# Reworking a nanobody against a DUF6922 protein

The starting design was a nanobody (VHH) that sat against a helical face of its target, a DUF6922 domain-containing protein from Planctomycetota.

Target sequence: MDSTLPESWRVFFWDYDFASLRQEANRECVIGRMLSHGTWDAIAWTRNTYGDAAIREWILRHEGRCLTSEQLRFWELVLDLPSDAVDAWIAVPERKIWEGTGSA

Starting nanobody: QVQLVESGGGSAQPGGSLRLSCAVSGSLSNPGAAGWFRQAPGKQRELVARIFSLGNLTNYADSVKGRFTISRDNGWNTVYLQSNSLKPEDSAVYYCNVVELDEGYSKRYDYWGQGTQVTVSS

The predicted pose of the binder on its target:
């Protein structure tokens, strides 16, 4: 069965129908929102729920979009992301549009 | 100029312990992480343990979880690796690494020590 999200995370999904979100069916947007807006406990939950491999793949597939430069350096170190890729993502001019939006 | 000097390596029996130290000279403006890597002959350098400046987080290689503990002082002057329950497969040259981030996070600077040998009898 596909689990609902813990109520603690409702604050990070202000622009969704939170009650309709499911951990697997909506994993794409859940990972993105939790990484971009989550507190440290939300980050820990995300790592435990999906695993570091899934988070790594998500960040690589999205080319660092929706994350700040500081968040990208954090994940680069934690997940051993390719440094040259992170350098390139940080240099992208549209970065400020990506940070914190949740709809990117 | 930042320089790293490892110490505390040597020989150990299986099940023994060693405590590695990494002296960091120079000033770090924005330390991001410090860690220990190791390289056995004919193998690639691999991460052993890393401690992050943010979140009080640590990462360990699966092969050392529960046996090794990374720590640092508050000033990032020394990084330690307490290596317990040592096994022959832990034999390698151990390298200290420190990562510094610039103010804008646009650049990453890696500093490496020269390494210290750990040899565990088979």
């Amino acid at each position: 069965m596909d689990s609902t999200l813990p109520e603690s995370w409702r604050v990070f999904f202000w622009d969704y129908d939170f009650a309709s979100l499911r951990q697997e069916a909506n994993r794409e947007c859940v990972i993105g929102r939790m990484l971009s807006h989550g507190t440290w406990d939300a980050i820990a939950w995300t790592r435990n729920t999906y695993g570091d491999a899934a988070i790594r793949e998500w960040i690589l597939r999205h080319e660092g979009r929706c994350l700040t430069s500081e968040q990208l350096r954090f994940w680069e170190l934690v997940l051993d992301l390719p440094s040259d890729a992170v350098d390139a993502w940080i240099a992208v001019p549209e970065r400020k549009i990506w940070e914190g939006t949740g709809s990117a | 100029q930042v320089q790293l000097v490892e110490s505390g390596g040597g020989s150990a029996q299986p099940g023994g312990s060693l405590r590695l130290s990494c002296a960091v000279s120079g000033s770090l403006s924005n330390p991001g992480a410090a860690g220990w890597f190791r390289q056995a002959p004919g193998k690639q350098r691999e991460l052993v343990a890393r401690i992050f400046s943010l979140g009080n987080l640590t990462n360990y290689a699966d092969s050392v979880k529960g046996r090794f503990t990374i720590s640092r002082d508050n000033g990032w002057n020394t990084v330690y690796l307490q290596s317990n329950s040592l096994k022959p497969e832990d034999s390698a040259v151990y390298y200290c690494n420190v990562v510094e981030l610039d103010e804008g996070y646009s650049k990453r600077y890696d500093y490496w020590g020269q390494g210290t040998q750990v040899t565990v009898s088979s």

Numbering runs sequentially along each chain rather than by an antibody scheme. In CDR2, Phe52, Leu54 and Leu57 covered a hydrophobic target patch of Trp40, Phe74, Leu77 and Val78, while Asn59 hydrogen-bonded to target Arg47 and the Val78 backbone. In CDR3, Tyr105 lay against target Ser69, Glu70 and Arg73, and Arg108 formed a salt bridge with target Glu76.

All structures and outcomes here come from computer prediction, not laboratory measurement. Each mutant was built on and compared with the template, the best design up to that point.

## 1. L57F + L101D + K107R

This mutant came out behind the starting design in the prediction. It could not be placed reliably, so its contacts are unknown. In CDR3, aspartate may have sacrificed Leu101's nonpolar contact with target Arg73, but the three mutations cannot be separated.

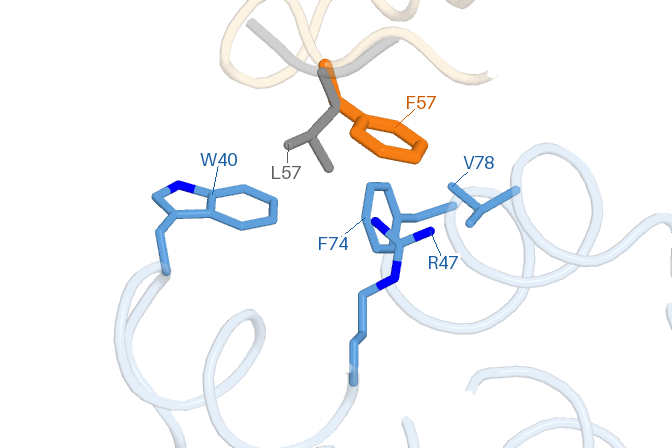
L57F overlaid on the template's pose near target Trp40, Arg47, Phe74 and Val78, with the old side chain gray, the new one orange and target residues blue. These views use one predicted model apiece and draw its polar contacts as dashes; the discussion ignores those that don't recur across predictions.

## 2. L54I + G55F

The modelled interaction held about level, and the template stayed. In CDR2, Ile54 kept leucine's contacts with target Trp40 and Phe74 but lost Glu70. Phe55 rested on target Trp40, which glycine had only grazed, without a net benefit.

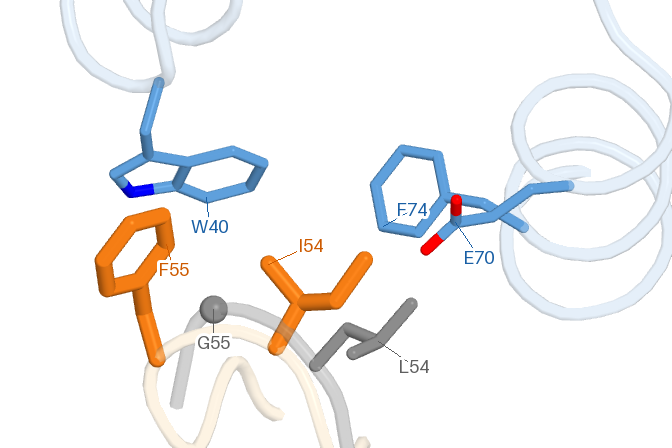
L54I + G55F beside target Trp40, Glu70 and Phe74.

## 3. R50L + F52H + G104Q

The combination underperformed in silico. Leu50 in CDR2 settled against target Leu77 and Val78, and His52 added target Phe74 to phenylalanine's contacts, while Gln104 in CDR3 stayed peripheral. However, binder Leu54 left target Phe74, and binder Asn59 lost its hydrogen bond to target Arg47. Those losses, or a more polar ring on the hydrophobic patch, may have outweighed the gains.

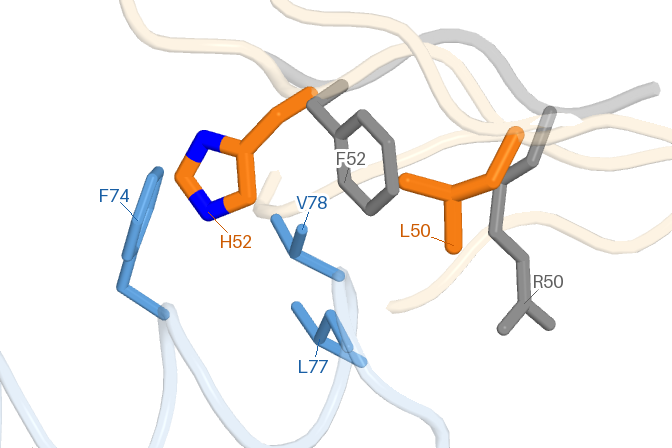
F52H + R50L with target Phe74, Leu77 and Val78.

## 4. G32V + L54R + S106R

The prediction was essentially unchanged, so nothing was kept. Val32 in CDR1, like glycine, hardly reached target Leu77. Arg106 preserved serine's backbone hydrogen bond to target Arg73 and added contact with Ile90. Perhaps offsetting this, Arg54 retained only Trp40 of leucine's target partners, and binder Tyr105 stopped packing against target Arg73.

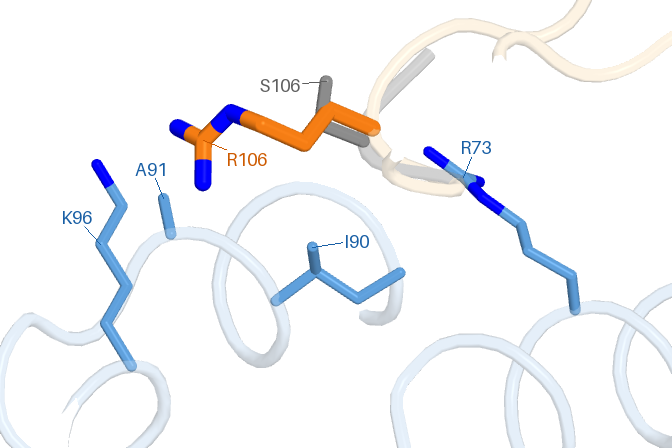
S106R among target Arg73, Ile90, Ala91 and Lys96.

## 5. G32A + L57I + R108L

The modelled interaction got much weaker, with no dependable placement. Binder Arg108 had paired with target Glu76 and hydrogen-bonded to Ser83, and a leucine side chain can do neither. That is a plausible cause, although the CDR1 and CDR2 mutations may have contributed.

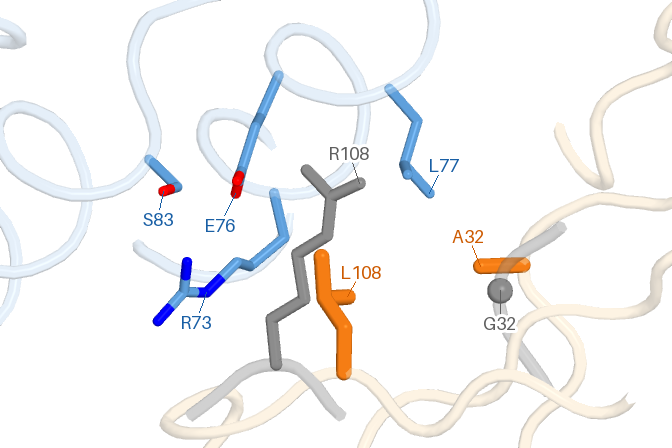
R108L + G32A with target Arg73, Glu76, Leu77 and Ser83.

## 6. R50K + F52Y + Y105I

This mutant fell far behind in the prediction, and its orientation was uncertain. Isoleucine lacks the ring and hydroxyl with which binder Tyr105 had spanned target Ser69, Glu70 and Arg73 and hydrogen-bonded to Glu70. F52Y also added a polar group at a position facing target Leu77 and Val78. Either could have hurt, as could R50K.

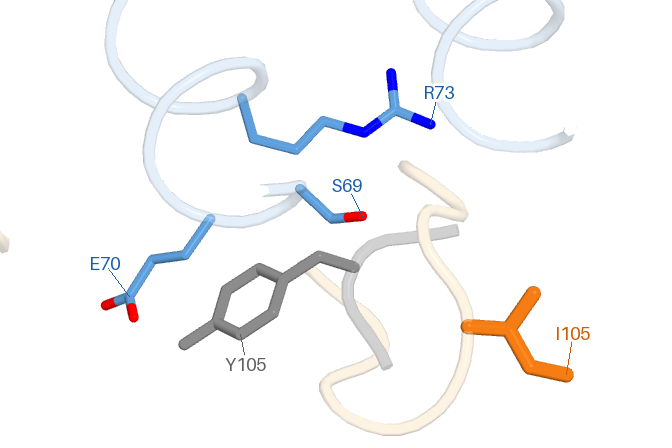
Y105I superimposed on the template's pose by target Ser69, Glu70 and Arg73.

## 7. A33L + Y105N

In silico, the pair underperformed badly and yielded no trustworthy pose. Asparagine can form hydrogen bonds but probably could not replace Tyr105's broad contact with the target helix. In CDR1, leucine may also have been too bulky where Ala33 had just brushed target Leu77.

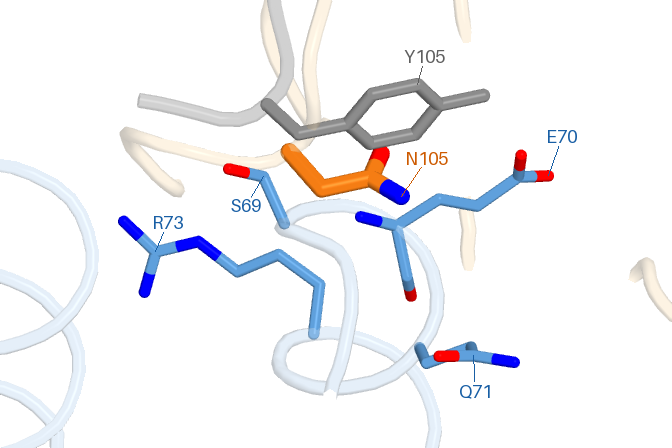
Y105N laid onto the template's pose near target Ser69, Glu70, Gln71 and Arg73.

## 8. V99D + L101I + Y105I

These CDR3 mutations greatly weakened the modelled interaction, leaving the geometry unresolved. Besides removing the tyrosine again, they put a charge where binder Val99 had met target Leu77. Burying aspartate against a hydrocarbon side chain is usually costly, though its share here is unknown.

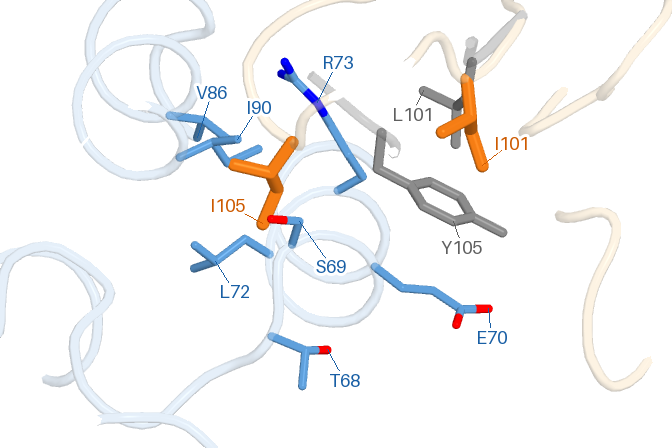
Y105I + L101I overlaid on the template's pose, with target residues including Ser69, Glu70 and Arg73.

## 9. F52Y + R108A

The prediction put this mutant far behind, without a credible pose. Alanine removed the charge that had paired with target Glu76, and tyrosine added a hydroxyl to a ring that had faced target Leu77 and Val78. Both echo earlier setbacks, but neither was tested alone.

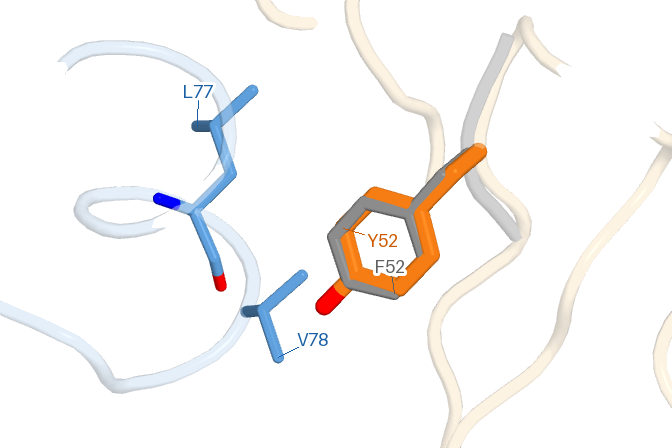
F52Y placed on the template's pose beside target Leu77 and Val78.

## 10. L54I + L57F + G104A

This mutant outperformed the starting design in silico and became the template. Leu57 had reached only target Phe74, whereas the larger Phe57 also covered Trp40, Ile43 and Ala44. Ile54 gave up target Glu70, and Ala104, like glycine, scarcely met target Ser69. Wider hydrophobic coverage from position 57 is the likeliest explanation, though it was not isolated.

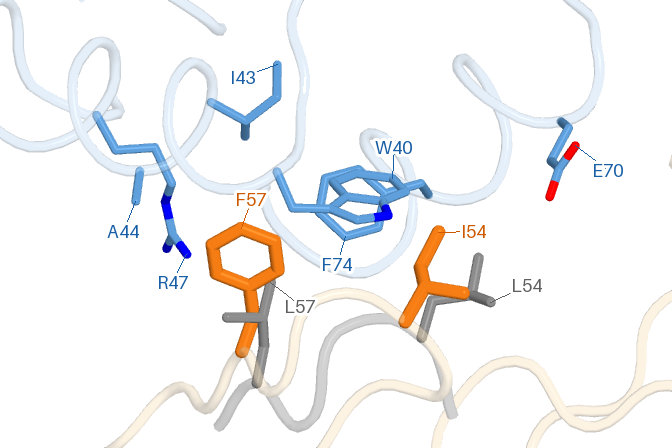
L57F + L54I against target Trp40, Ile43, Ala44, Arg47, Glu70 and Phe74.

## 11. G32F + G55F

Compared with the new template, the modelled interaction became far weaker. Two binder glycines that had skimmed target Leu77 and Trp40, respectively, became large rings. Crowding or altered loop shape is possible, but no reliable structure emerged to explain the result.

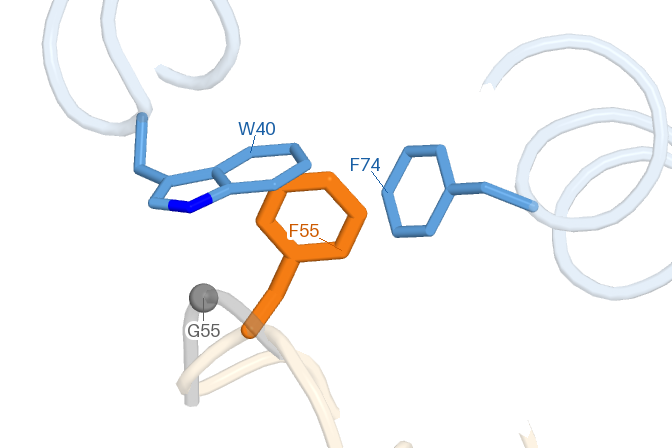
G55F superimposed on the template's pose near target Trp40 and Phe74.

## 12. G55Y + F57K

This CDR2 pair underperformed heavily in silico and could not be positioned with confidence. Lysine replaced the ring covering target Trp40, Ile43, Ala44 and Phe74 with a positive charge near target Arg47. That seems a poor match, although Tyr55 may share responsibility.

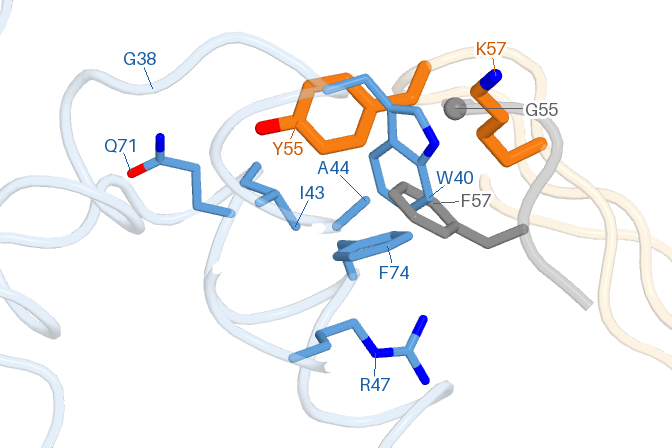
F57K + G55Y with target residues including Trp40, Ile43, Arg47 and Phe74.

## 13. I54L + F57L

Restoring both leucines left the mutant behind in the prediction. Leu57 touched only target Phe74, and Leu54 only target Trp40. Since G104A remained, that mutation alone could not reproduce the template's advantage, which points to the CDR2 changes.

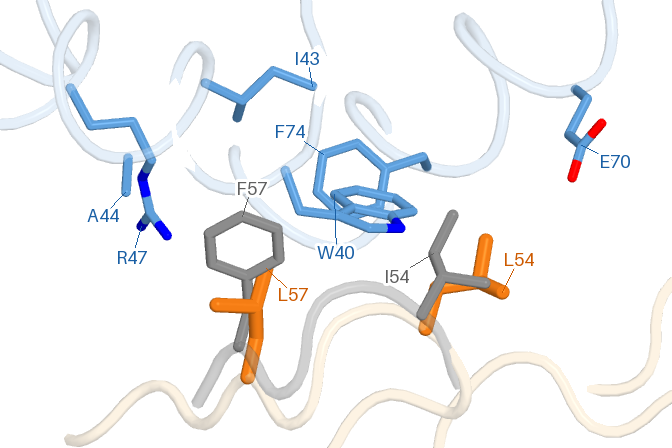
F57L + I54L by target Trp40, Ile43, Ala44, Arg47, Glu70 and Phe74.

## 14. P31I + G32F + L101F

The modelled interaction got stronger, and all three mutations entered the template. Where glycine had offered almost nothing, Phe32 in CDR1 lay against target Arg73, Phe74 and Leu77. Phe101 kept leucine's contact with target Arg73, while Ile31 made no lasting contact.

Nearby, binder Arg50 packed against target Leu77 and hydrogen-bonded to its backbone, and binder Phe52 gained target Phe74. In exchange, Phe57 lost target Ile43 and Ala44, and Asn59 lost its bond to target Val78. G32F had also appeared in mutant 11, so its value probably depends on context; removing the adjacent proline may have helped the ring fit.

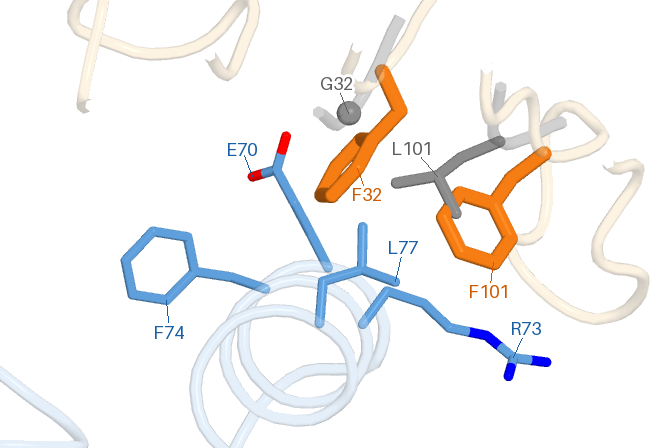
G32F + L101F with target Glu70, Arg73, Phe74 and Leu77.

## 15. F52M + I54P + Y105E

This combination trailed the template in the prediction. Met52 preserved phenylalanine's partners, and Pro54 traded target Phe74 for Glu70. Glu105 held none of tyrosine's contacts, perhaps because it lacked the ring and was repelled by target Glu70. New contacts from binder Phe101 to target Glu76 and Leu77 evidently did not compensate.

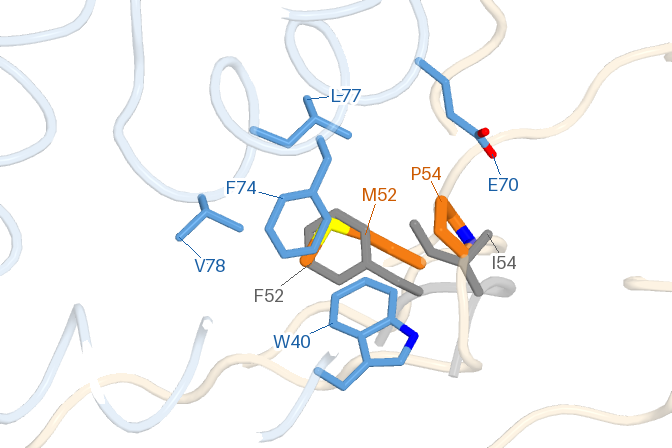
F52M + I54P near target Trp40, Glu70, Phe74, Leu77 and Val78.

## 16. F32I + F52E + G55S

The modelled interaction weakened, and the nanobody shifted on the target. Glu52 formed a salt bridge with target Arg47, while Ser55 hydrogen-bonded to the target's Trp40 backbone and touched Ala44. However, positions 32 and 52 both lost target Leu77, and binder Arg50 lost its hydrogen bond there. The new polar bonds apparently did not repay the disruption around that leucine.

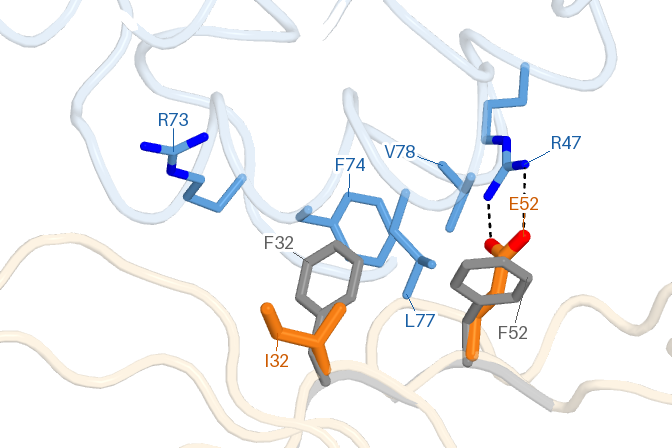
F32I + F52E with target Arg47, Arg73, Phe74, Leu77 and Val78, the old binder overlaid on the new pose.

## 17. F32G + F57L + F101L

Reverting these three rings put the mutant far behind in the prediction. Leu57 and Leu101 still met target Phe74 and Arg73, respectively, but Gly32 surrendered nearly all of phenylalanine's contacts. Binder Arg50 and Phe52 also lost packing, although Asn59 regained its bond to target Val78. This suggests that Phe32 supports its neighbours, and that P31I offers little without the rings.

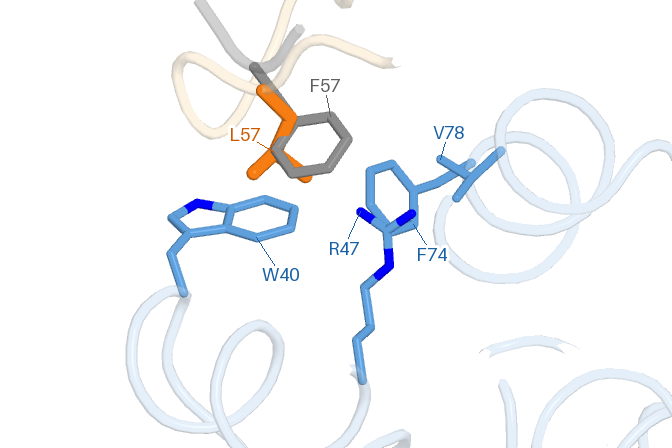
F57L beside target Trp40, Arg47, Phe74 and Val78.

## 18. G55F + S106V

The mutant roughly tied with the template in silico and was not carried forward. Phe55 spread over target Trp40, Asp41 and Ala44, and binder Ile54 and Phe57 gained contacts, but Val99 lost target Leu77. Val106 kept the backbone hydrogen bond to target Arg73, which needs no particular side chain. Phe32 and Phe55 coexisted here, so mutant 11 is unlikely to reflect an unavoidable clash.

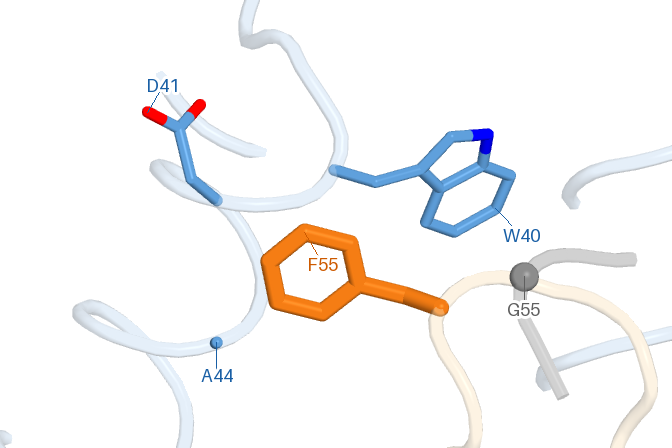
G55F next to target Trp40, Asp41 and Ala44.

## 19. I54L + F57Y

This pair came out ahead in the prediction, and both mutations were kept. Where Phe57 had met only target Phe74, Tyr57 also reached Trp40 and Ile43 and hydrogen-bonded to Arg47. Tyrosine seems suited to this border between hydrophobic and charged surface. Leu54 added target Glu70 to isoleucine's contacts and may share the credit.

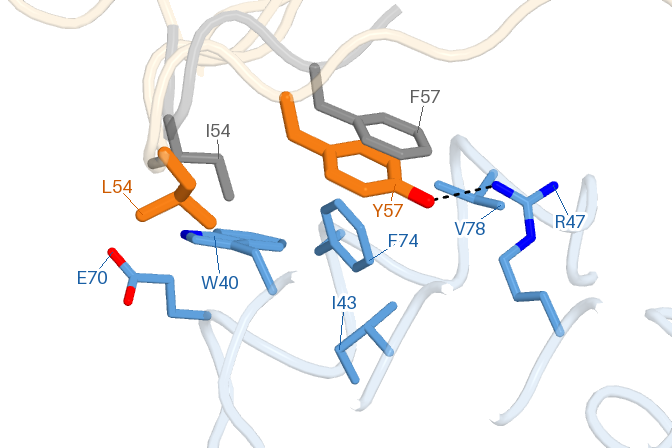
F57Y + I54L among target Trp40, Ile43, Arg47, Glu70, Phe74 and Val78.

## What the predictions favor

Mutant 19 was the best design overall, with a confidently modelled interface and a predicted interaction far stronger than at the start. It carried P31I + G32F + L57Y + L101F + G104A, with position 54 back to leucine.

Final nanobody: QVQLVESGGGSAQPGGSLRLSCAVSGSLSNIFAAGWFRQAPGKQRELVARIFSLGNYTNYADSVKGRFTISRDNGWNTVYLQSNSLKPEDSAVYYCNVVEFDEAYSKRYDYWGQGTQVTVSS

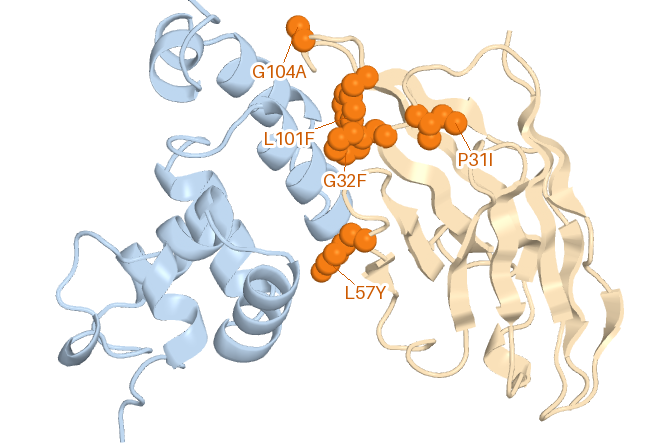
The final complex, with the target pale blue, the binder pale orange and side chains that differ from the start as orange spheres.

The predictions favor aromatic and aliphatic coverage of target Trp40, Phe74, Leu77 and Val78. On the binder, that means phenylalanine at 32 (alongside Ile31 and Phe101), phenylalanine at 52, leucine or isoleucine at 54, and a nonpolar residue such as valine at 99. Position 57 suits a ring, with tyrosine also able to bond to target Arg47.

Around that core, they favor keeping binder Tyr105 against target Ser69, Glu70 and Arg73, binder Arg108 paired with target Glu76, and the hydrogen bonds from binder Arg50 and Asn59. Position 106 appeared tolerant, while bulk at 55 brought no predicted gain.

The changes to avoid in the binder, judging from mutations tested only in combination, are replacing Tyr105 or Arg108, making position 52 more polar, and placing lysine at 57 or aspartate at 99 or 101.